# Fitting a minibinder to an ABM domain

The surface this binder covers runs across helices, strands and neighboring loops of an ABM domain-containing protein from leotiomyceta. The binder, 81 residues long, meets it with the first two of its three helices. All structures and binding effects described here are computed predictions, not experimental findings.

Target sequence: MSVEPYIILAIISPKLEKFDEVFGLLDGLIKGVKDKEPDCELFQAHREVNLQSGPEEIFMIERFKDIEAVVFHQKNPAFLAFGEAVTKGNLLTKPLFIKVIQPVKGFARA

Starting binder: SEERRERRREAIRELAELYRESRRAYRAVAAAEASSSSSSSDDNEHNERLLQFLHQKLVLMQQLVFFLNSEERRLFMRFLR

This is the structural model for those sequences.
């Protein structure tokens, strides 16, 4: 039996001169996920508080109720449009870093 | 519940379809790039990013497959054919 929920950790690495463009594209993506994906429980972009090395990156933390929710996300036009925009514009310095993870220890406060 | 099991089975079918489509797209772009003699650096960078994007989609779907139990993985393989 698979363990739920599914957490996606993603790092988006914009070219230095393209950061604002990529950051702006996230508005459309986030709206599309919020509007169409009721089983996406969390979908947040984060910026580094203290840049440690290299160009600034954007850290996505995404939580999906189950695998059905993740598969649905893969078909969302907003997700596809974000992927197309960053690809056509050559906006990234390196491939998206993506890990699928699940909670195994720890806690969350209410 | 039986409804939840049916929904999950359908999601596995959809995952296999998405994987097949992405794999086909990856192979087509890779084949086109291998035969290309384009002098445009923008075209070359675009094709590299497209391959990287498709690769990341495939990796994500493979990671999702690892979260399936063995019966569900066999179902995924059946649908993938």
């Amino acid at each position: 039996m698979s363990v739920e929920p599914y957490i996606i950790l993603a790092i988006i690495s914009p070219k230095l001169e393209k950061f604002d463009e990529v950051f702006g594209l996230l508005d459309g993506l986030i709206k599309g996920v919020k509007d169409k994906e009721p089983d996406c429980e969390l979908f947040q972009a984060h910026r580094e508080v203290n840049l440690q090395s290299g160009p600034e990156e954007i850290f996505m933390i995404e939580r999906f109720k189950d695998i059905e929710a993740v598969v649905f996300h893969q078909k969302n036009p907003a997700f596809l449009a974000f992927g197309e925009a960053v690809t056509k514009g050559n906006l990234l310095t390196k491939p998206l870093f993506i890990k699928v993870i699940q909670p195994v220890k720890g806690f969350a406060r209410a | 519940s039986e409804e939840r099991r049916e929904r999950r089975r359908e999601a596995i079918r959809e995952l296999a379809e998405l994987y097949r489509e992405s794999r086909r797209a990856y192979r087509a772009v890779a084949a086109a790039e291998a035969s290309s003699s384009s002098s445009s650096s923008d075209d070359n960078e675009h094709n590299e990013r497209l391959l990287q994007f498709l690769h990341q989609k495939l990796v994500l779907m493979q990671q999702l497959v690892f979260f399936l139990n063995s019966e569900e993985r066999r179902l995924f393989m059946r649908f993938l054919r």

At the outset, binder helix 1 lies against the target's E68, V71 and K75, while helix 2 stretches from the target's T87 and K88, past P95, to V100 and Y6. Each mutant is made from the running best and compared with it. Replacements always refer to the binder.

## Helix 1 beside the target's K75

What does L18I, which only moves a side-chain branch, do in helix 1? Predicted binding is improved, and the mutant becomes the running best. Isoleucine rests against the target's K75 as leucine did, while the binder's M61 gains contact with the target's Q74. Both side chains suit the nonpolar stem of a lysine, so the benefit may come from a subtle shift in fit.

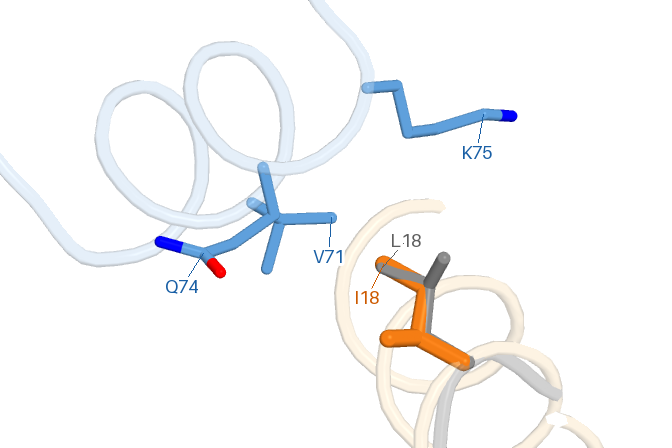
L18I near the target's V71, Q74 and K75, with the old side chain in gray, the new one in orange and target residues in blue. Dashes in these pictures mark polar contacts in a single prediction; the description keeps to bonds found in a majority of the models.

How does the charge reversal E14R fare one turn away? It is predicted to diminish binding and is not kept. The glutamate formed a salt bridge with the target's K75, whereas arginine only grazes the target's V71. New salt bridges from the binder's R7 to the target's D39 and D66 apparently cannot make up for placing like charges near each other.

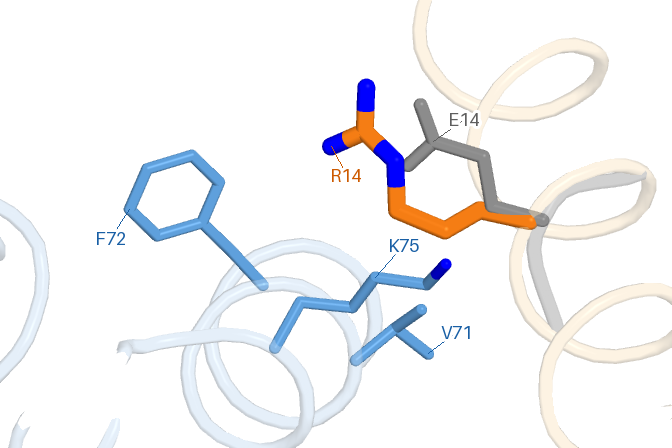
E14R with the target's V71, F72 and K75.

## Helix 3 and the end of helix 2

Does E72S, in helix 3, make a difference? Predicted binding is essentially unchanged, and the running best stays. Neither glutamate nor serine holds a steady contact with the target here. Some packing elsewhere, against the target's E68 and V100, lapses without evident cost.

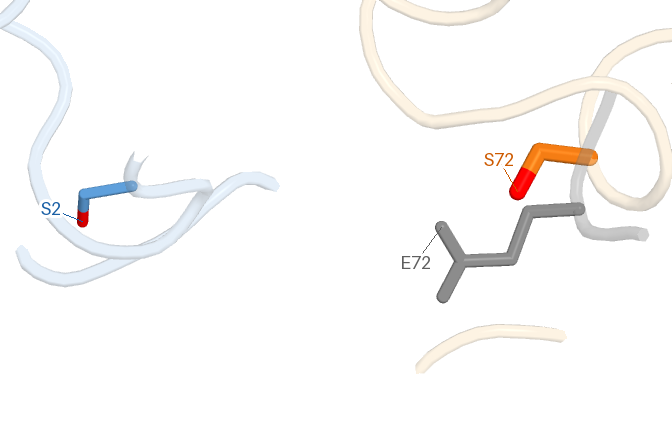
E72S with the target's S2.

What happens when F67K trades a ring for a charged chain at the end of helix 2? Predicted binding is stronger, so the replacement is carried forward. Phenylalanine lay against the target's V3, Y6 and V100. Lysine keeps the Y6 contact and adds a hydrogen bond to the target's Q102, although some packing is lost elsewhere along helix 2. This edge of the site may suit a nonpolar stem with a polar tip.

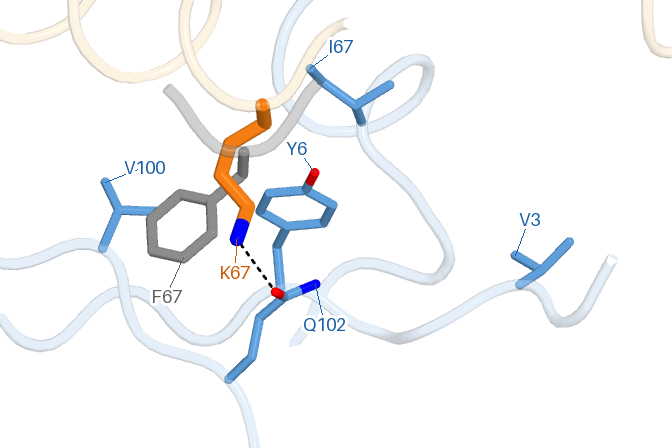
F67K with the target's V3, Y6, V100 and Q102.

## Between the target's helices and strands

Can helix 2 accommodate H46Y and L60Y together? The pair is predicted to boost binding, and both tyrosines enter the running best. Histidine at 46 touched the target's K88, and tyrosine reaches T87 as well. Leucine at 60 only brushed the target's Q74 and V100; tyrosine lies against both, reaches I98 and hydrogen-bonds to Q74. Filling this space between helix and strand plausibly helps, but neither replacement is tested alone.

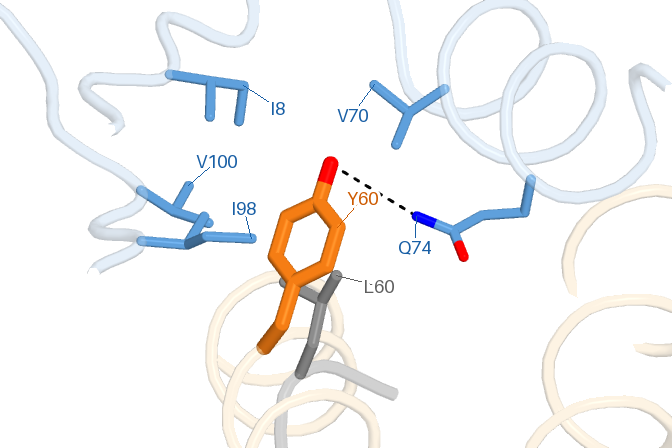
L60Y with the target's I8, V70, Q74, I98 and V100.

## Around the target's N-terminal segment

What follows from R8K, which keeps a positive charge in helix 1? The modelled binding improves, and lysine is retained. Arginine touched the target's I67 and formed a salt bridge with its E68; lysine keeps only the I67 contact. The binder's R7 takes over the bridge, and its L64 gains a backbone hydrogen bond to the target's Y6, while contacts from the binder's R4 and L68 lapse. The gain may therefore lie in how the neighbors settle.

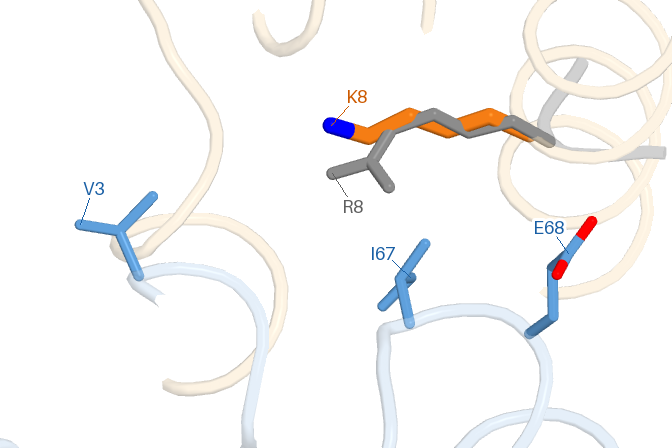
R8K with the target's V3, I67 and E68.

And if two more basic residues change identity, through R4K and K67R? Predicted binding is greatly reduced, and neither is adopted. At position 4, a glancing contact with the target's E68 gives way to a salt bridge with its D66. At 67, lysine touched the target's E4 and Y6 and hydrogen-bonded to Q102, but arginine keeps only Y6. The bridge from the binder's R7 to the target's E68 also disappears. Conserving charge does not conserve the contacts, though this mutant cannot divide the loss between its replacements.

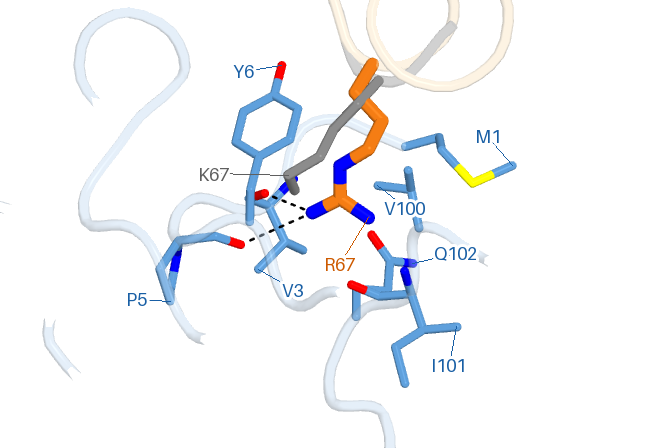
K67R, made together with R4K, with the target's V3, P5, Y6, V100 and Q102.

How does K67M, an uncharged chain of similar length, compare? Predicted binding is weaker, so lysine stays. Methionine lies against the target's Y6 and V100 but gives up the E4 contact and the hydrogen bond to Q102. The binder's L64 also loses its backbone hydrogen bond to the target's Y6. Nonpolar packing seems an incomplete substitute for lysine's amino group.

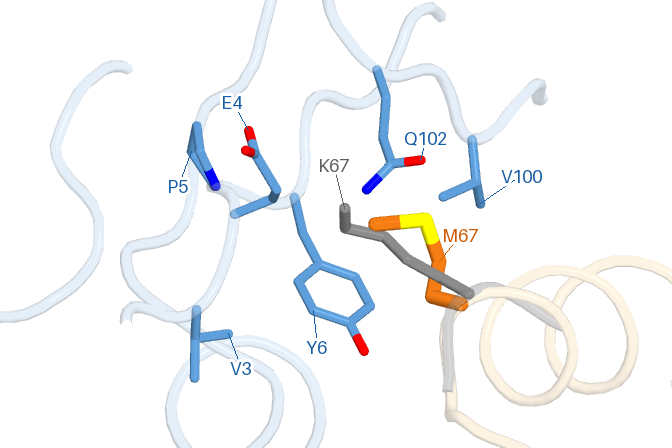
K67M with the target's E4, Y6, V100 and Q102.

What about K67R on its own? It is predicted to diminish binding and is set aside. This time arginine touches the target's Y6 and hydrogen-bonds to both Q102 and the backbone of P5. Yet the contact with the target's E4 is gone, as is the backbone bond between the binder's L64 and the target's Y6. The bulkier tip may unsettle the local fit. Since this loss is smaller than that of the double mutant, R4K probably contributed there.

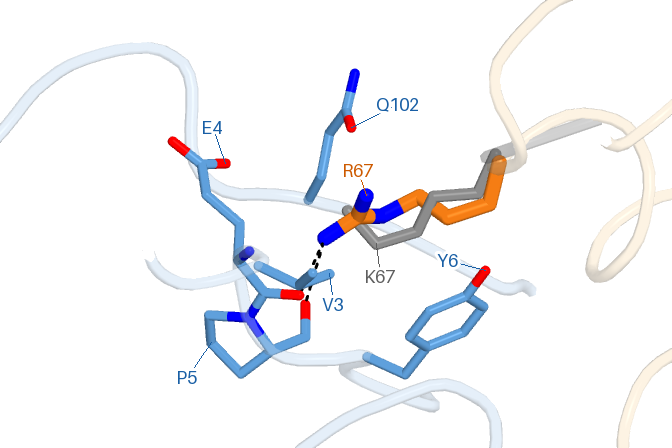
K67R with the target's E4, P5, Y6 and Q102.

## The face of helix 2 and its flanks

What does F53L do opposite the target's G83? Predicted binding is reduced, and the running best keeps its phenylalanine. The ring lay against G83, whereas leucine touches the target's T87 instead. The binder's I18 also loses contact with the target's K75, and its Y60 no longer rests on the target's Q74. Glycine leaves an open patch on a helix, which a broad ring probably covers better than leucine.

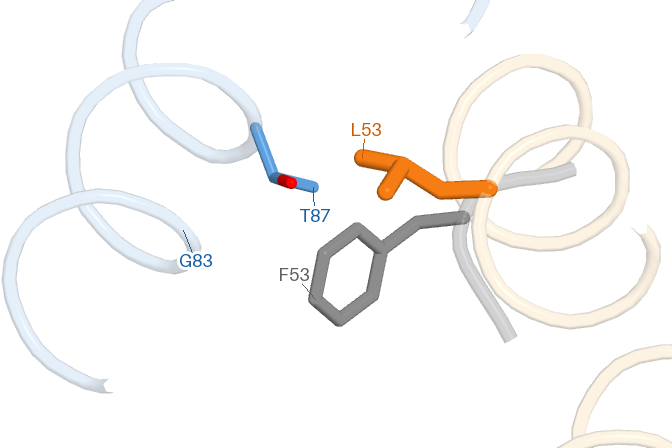
F53L with the target's G83 and T87.

How do Q56F, L64I and R74A work in combination? Predicted binding is improved, and all three are carried forward. Glutamine at 56 touched the target's L96 and I98; phenylalanine adds F79, a good chemical match for an aromatic ring. Isoleucine at 64 preserves the backbone hydrogen bond to the target's Y6 and the packing on Y6 and V70, while exchanging V100 for I67 and Q74. Position 74, in binder helix 3, has no steady contact before or after.

Nearby, the binder's F53 reaches the target's L96, and its Y60 gains the target's I8 and V70 but loses the hydrogen bond to Q74. Fuller nonpolar packing is a likely explanation, although no single replacement can take the credit.

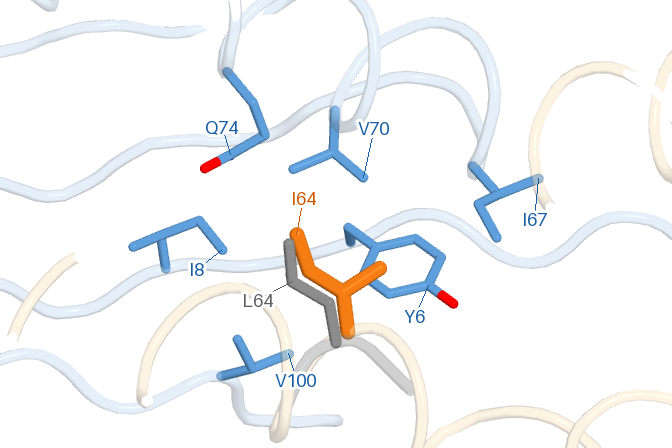
L64I, made together with Q56F and R74A, with the target's Y6, I8, I67, V70, Q74 and V100.

Is the outcome similar or different when F66A removes a ring from helix 2? Predicted binding is about the same as for the running best, which stays. Neither residue makes steady contact with the target, so this ring appears to contribute little to the interface.

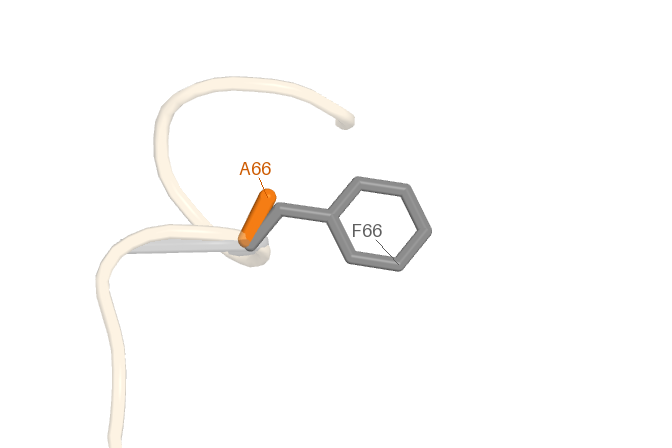
F66A, with no target residue close enough to be drawn.

What comes of E3A, E10Q and V59D, which remove two negative charges from helix 1 and add one to helix 2? Together they leave predicted binding essentially unchanged and are not kept. Positions 3 and 10 have no steady target contact in either form. Valine at 59 had none either, and aspartate merely skims the target's I98. These positions seem to lie outside the working interface.

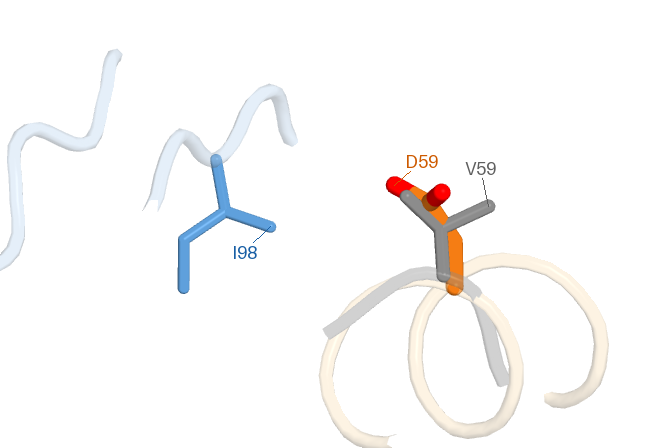
V59D, made together with E3A and E10Q, with the target's I98.

## The rim of the site

What if R4Q and K67L neutralize two positive charges? Predicted binding is weaker, and both are dropped. Arginine at 4 touched the target's V3, while glutamine finds no steady partner. Lysine at 67 forms a salt bridge with the target's E4 in the running best; leucine cannot, and instead lies against Y6, V100 and Q102. The binder's I64 also loses its backbone hydrogen bond to the target's Y6. The pattern resembles K67M, though R4Q may share the responsibility.

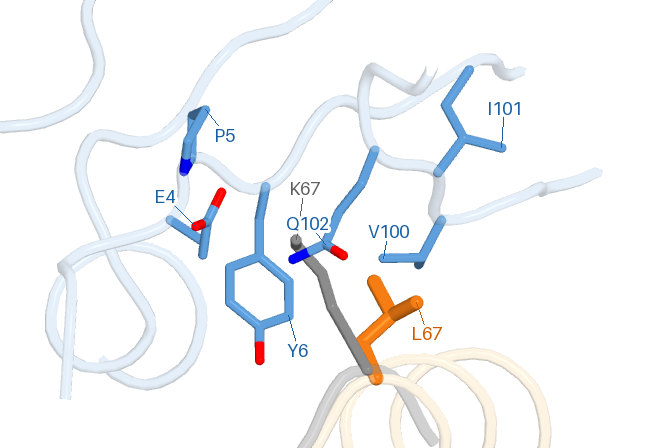
K67L, made together with R4Q, with the target's E4, Y6, V100 and Q102.

How does the complex respond to L15R in helix 1 with R49F in helix 2? Predicted binding falls sharply, and the mutant is discarded. The binder's L15 lay against the target's V71, and its R49 hydrogen-bonded to the backbone of the target's T87 and touched N90. No reliable bound arrangement emerges for the mutant, so its contacts are unknown. Putting a charge on a nonpolar contact and removing a hydrogen-bond donor are both plausible causes.

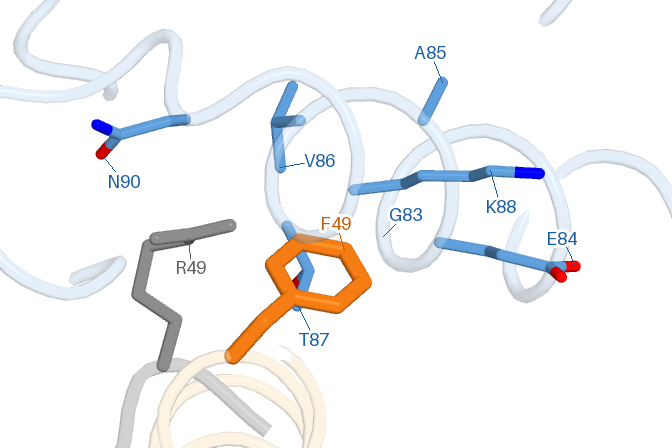
R49F, from the mutant with L15R laid onto the earlier design's pose, near the target's T87, K88 and N90.

Does the longer reach of K57R matter in helix 2? Predicted binding is about level, so lysine remains. It only brushed the target's L80, whereas arginine rests against L80 and hydrogen-bonds to the backbone of the target's Q74. The added contacts do not explain the flat result.

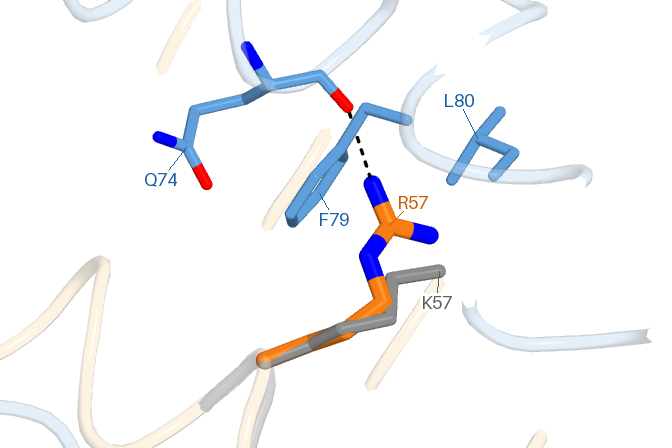
K57R with the target's Q74, F79 and L80.

What is the effect of combining I12W, R49Y and K67L? They are predicted to diminish binding severely, and none is kept. Again the binder cannot be placed with confidence. Tryptophan adds bulk in helix 1 where isoleucine just grazed the target's I67, tyrosine replaces the arginine bonded to the backbone of the target's T87, and leucine removes the charge paired with the target's E4. Both mutants with a ring at 49 fare poorly in the predictions, but each carries other replacements, so that position is only a suspect.

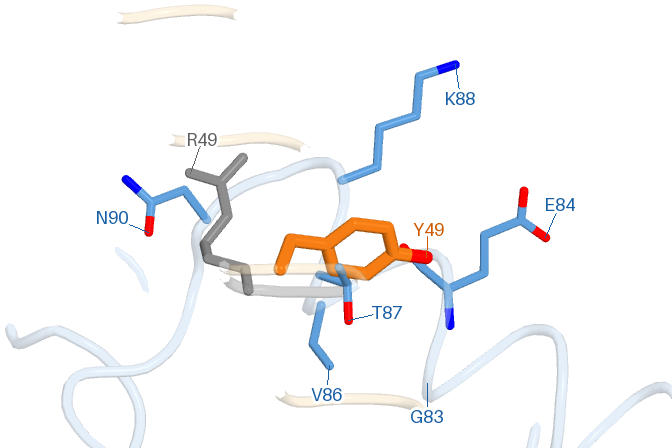
R49Y, from the mutant with I12W and K67L laid onto the earlier design's pose, near the target's T87, K88 and N90.

## What this target wants from a binder

The best design overall carries R8K, L18I, H46Y, Q56F, L60Y, L64I, F67K and R74A. Its predicted binding is far stronger than that of the starting binder, and its interface is modelled with confidence.

Final binder: SEERRERKREAIRELAEIYRESRRAYRAVAAAEASSSSSSSDDNEYNERLLQFLHFKLVYMQQIVFKLNSEERALFMRFLR

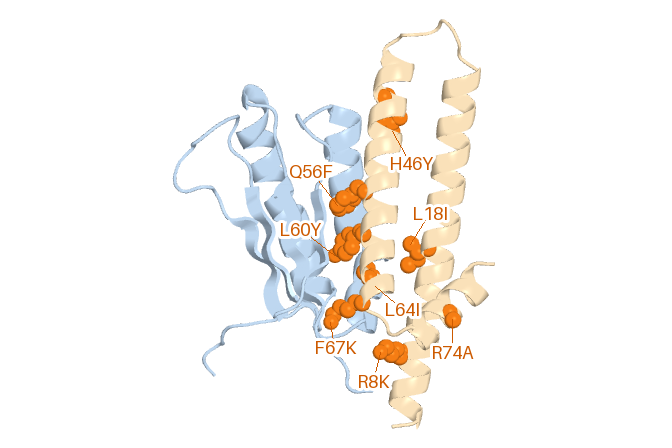
The whole final complex, with the target in pale blue, the binder in pale orange and side chains that differ from the start as orange spheres.

The predictions favor an aromatic, largely nonpolar face on binder helix 2. F53 covers the target's G83, F56 meets its F79, L96 and I98, and Y60 spans the space between its helix residues V70 and Q74 and its strand residues I8, I98 and V100. The binder's I64 continues this face at the target's Y6, and its Y46 rests on the target's K88. Support for Y46, F56, Y60 and I64 comes from combined replacements. In helix 1, the favored design sets the aliphatic L15 and I18 against the target's V71 and K75.

Around that core, the predictions favor specific polar partners: binder E14 for the target's K75, R7 for its E68, R49 for its T87 backbone and Q63 for the backbone of its I98 and V100. Lysine is preferred to arginine at binder position 8, and to the other residues tried at 67, beside the target's E4 and Y6.

They disfavor arginine at 14, leucine at 53 and, less certainly, replacing R4, L15 or R49. Changes tried at binder positions 3, 10, 57, 59, 66 and 72 make little predicted difference.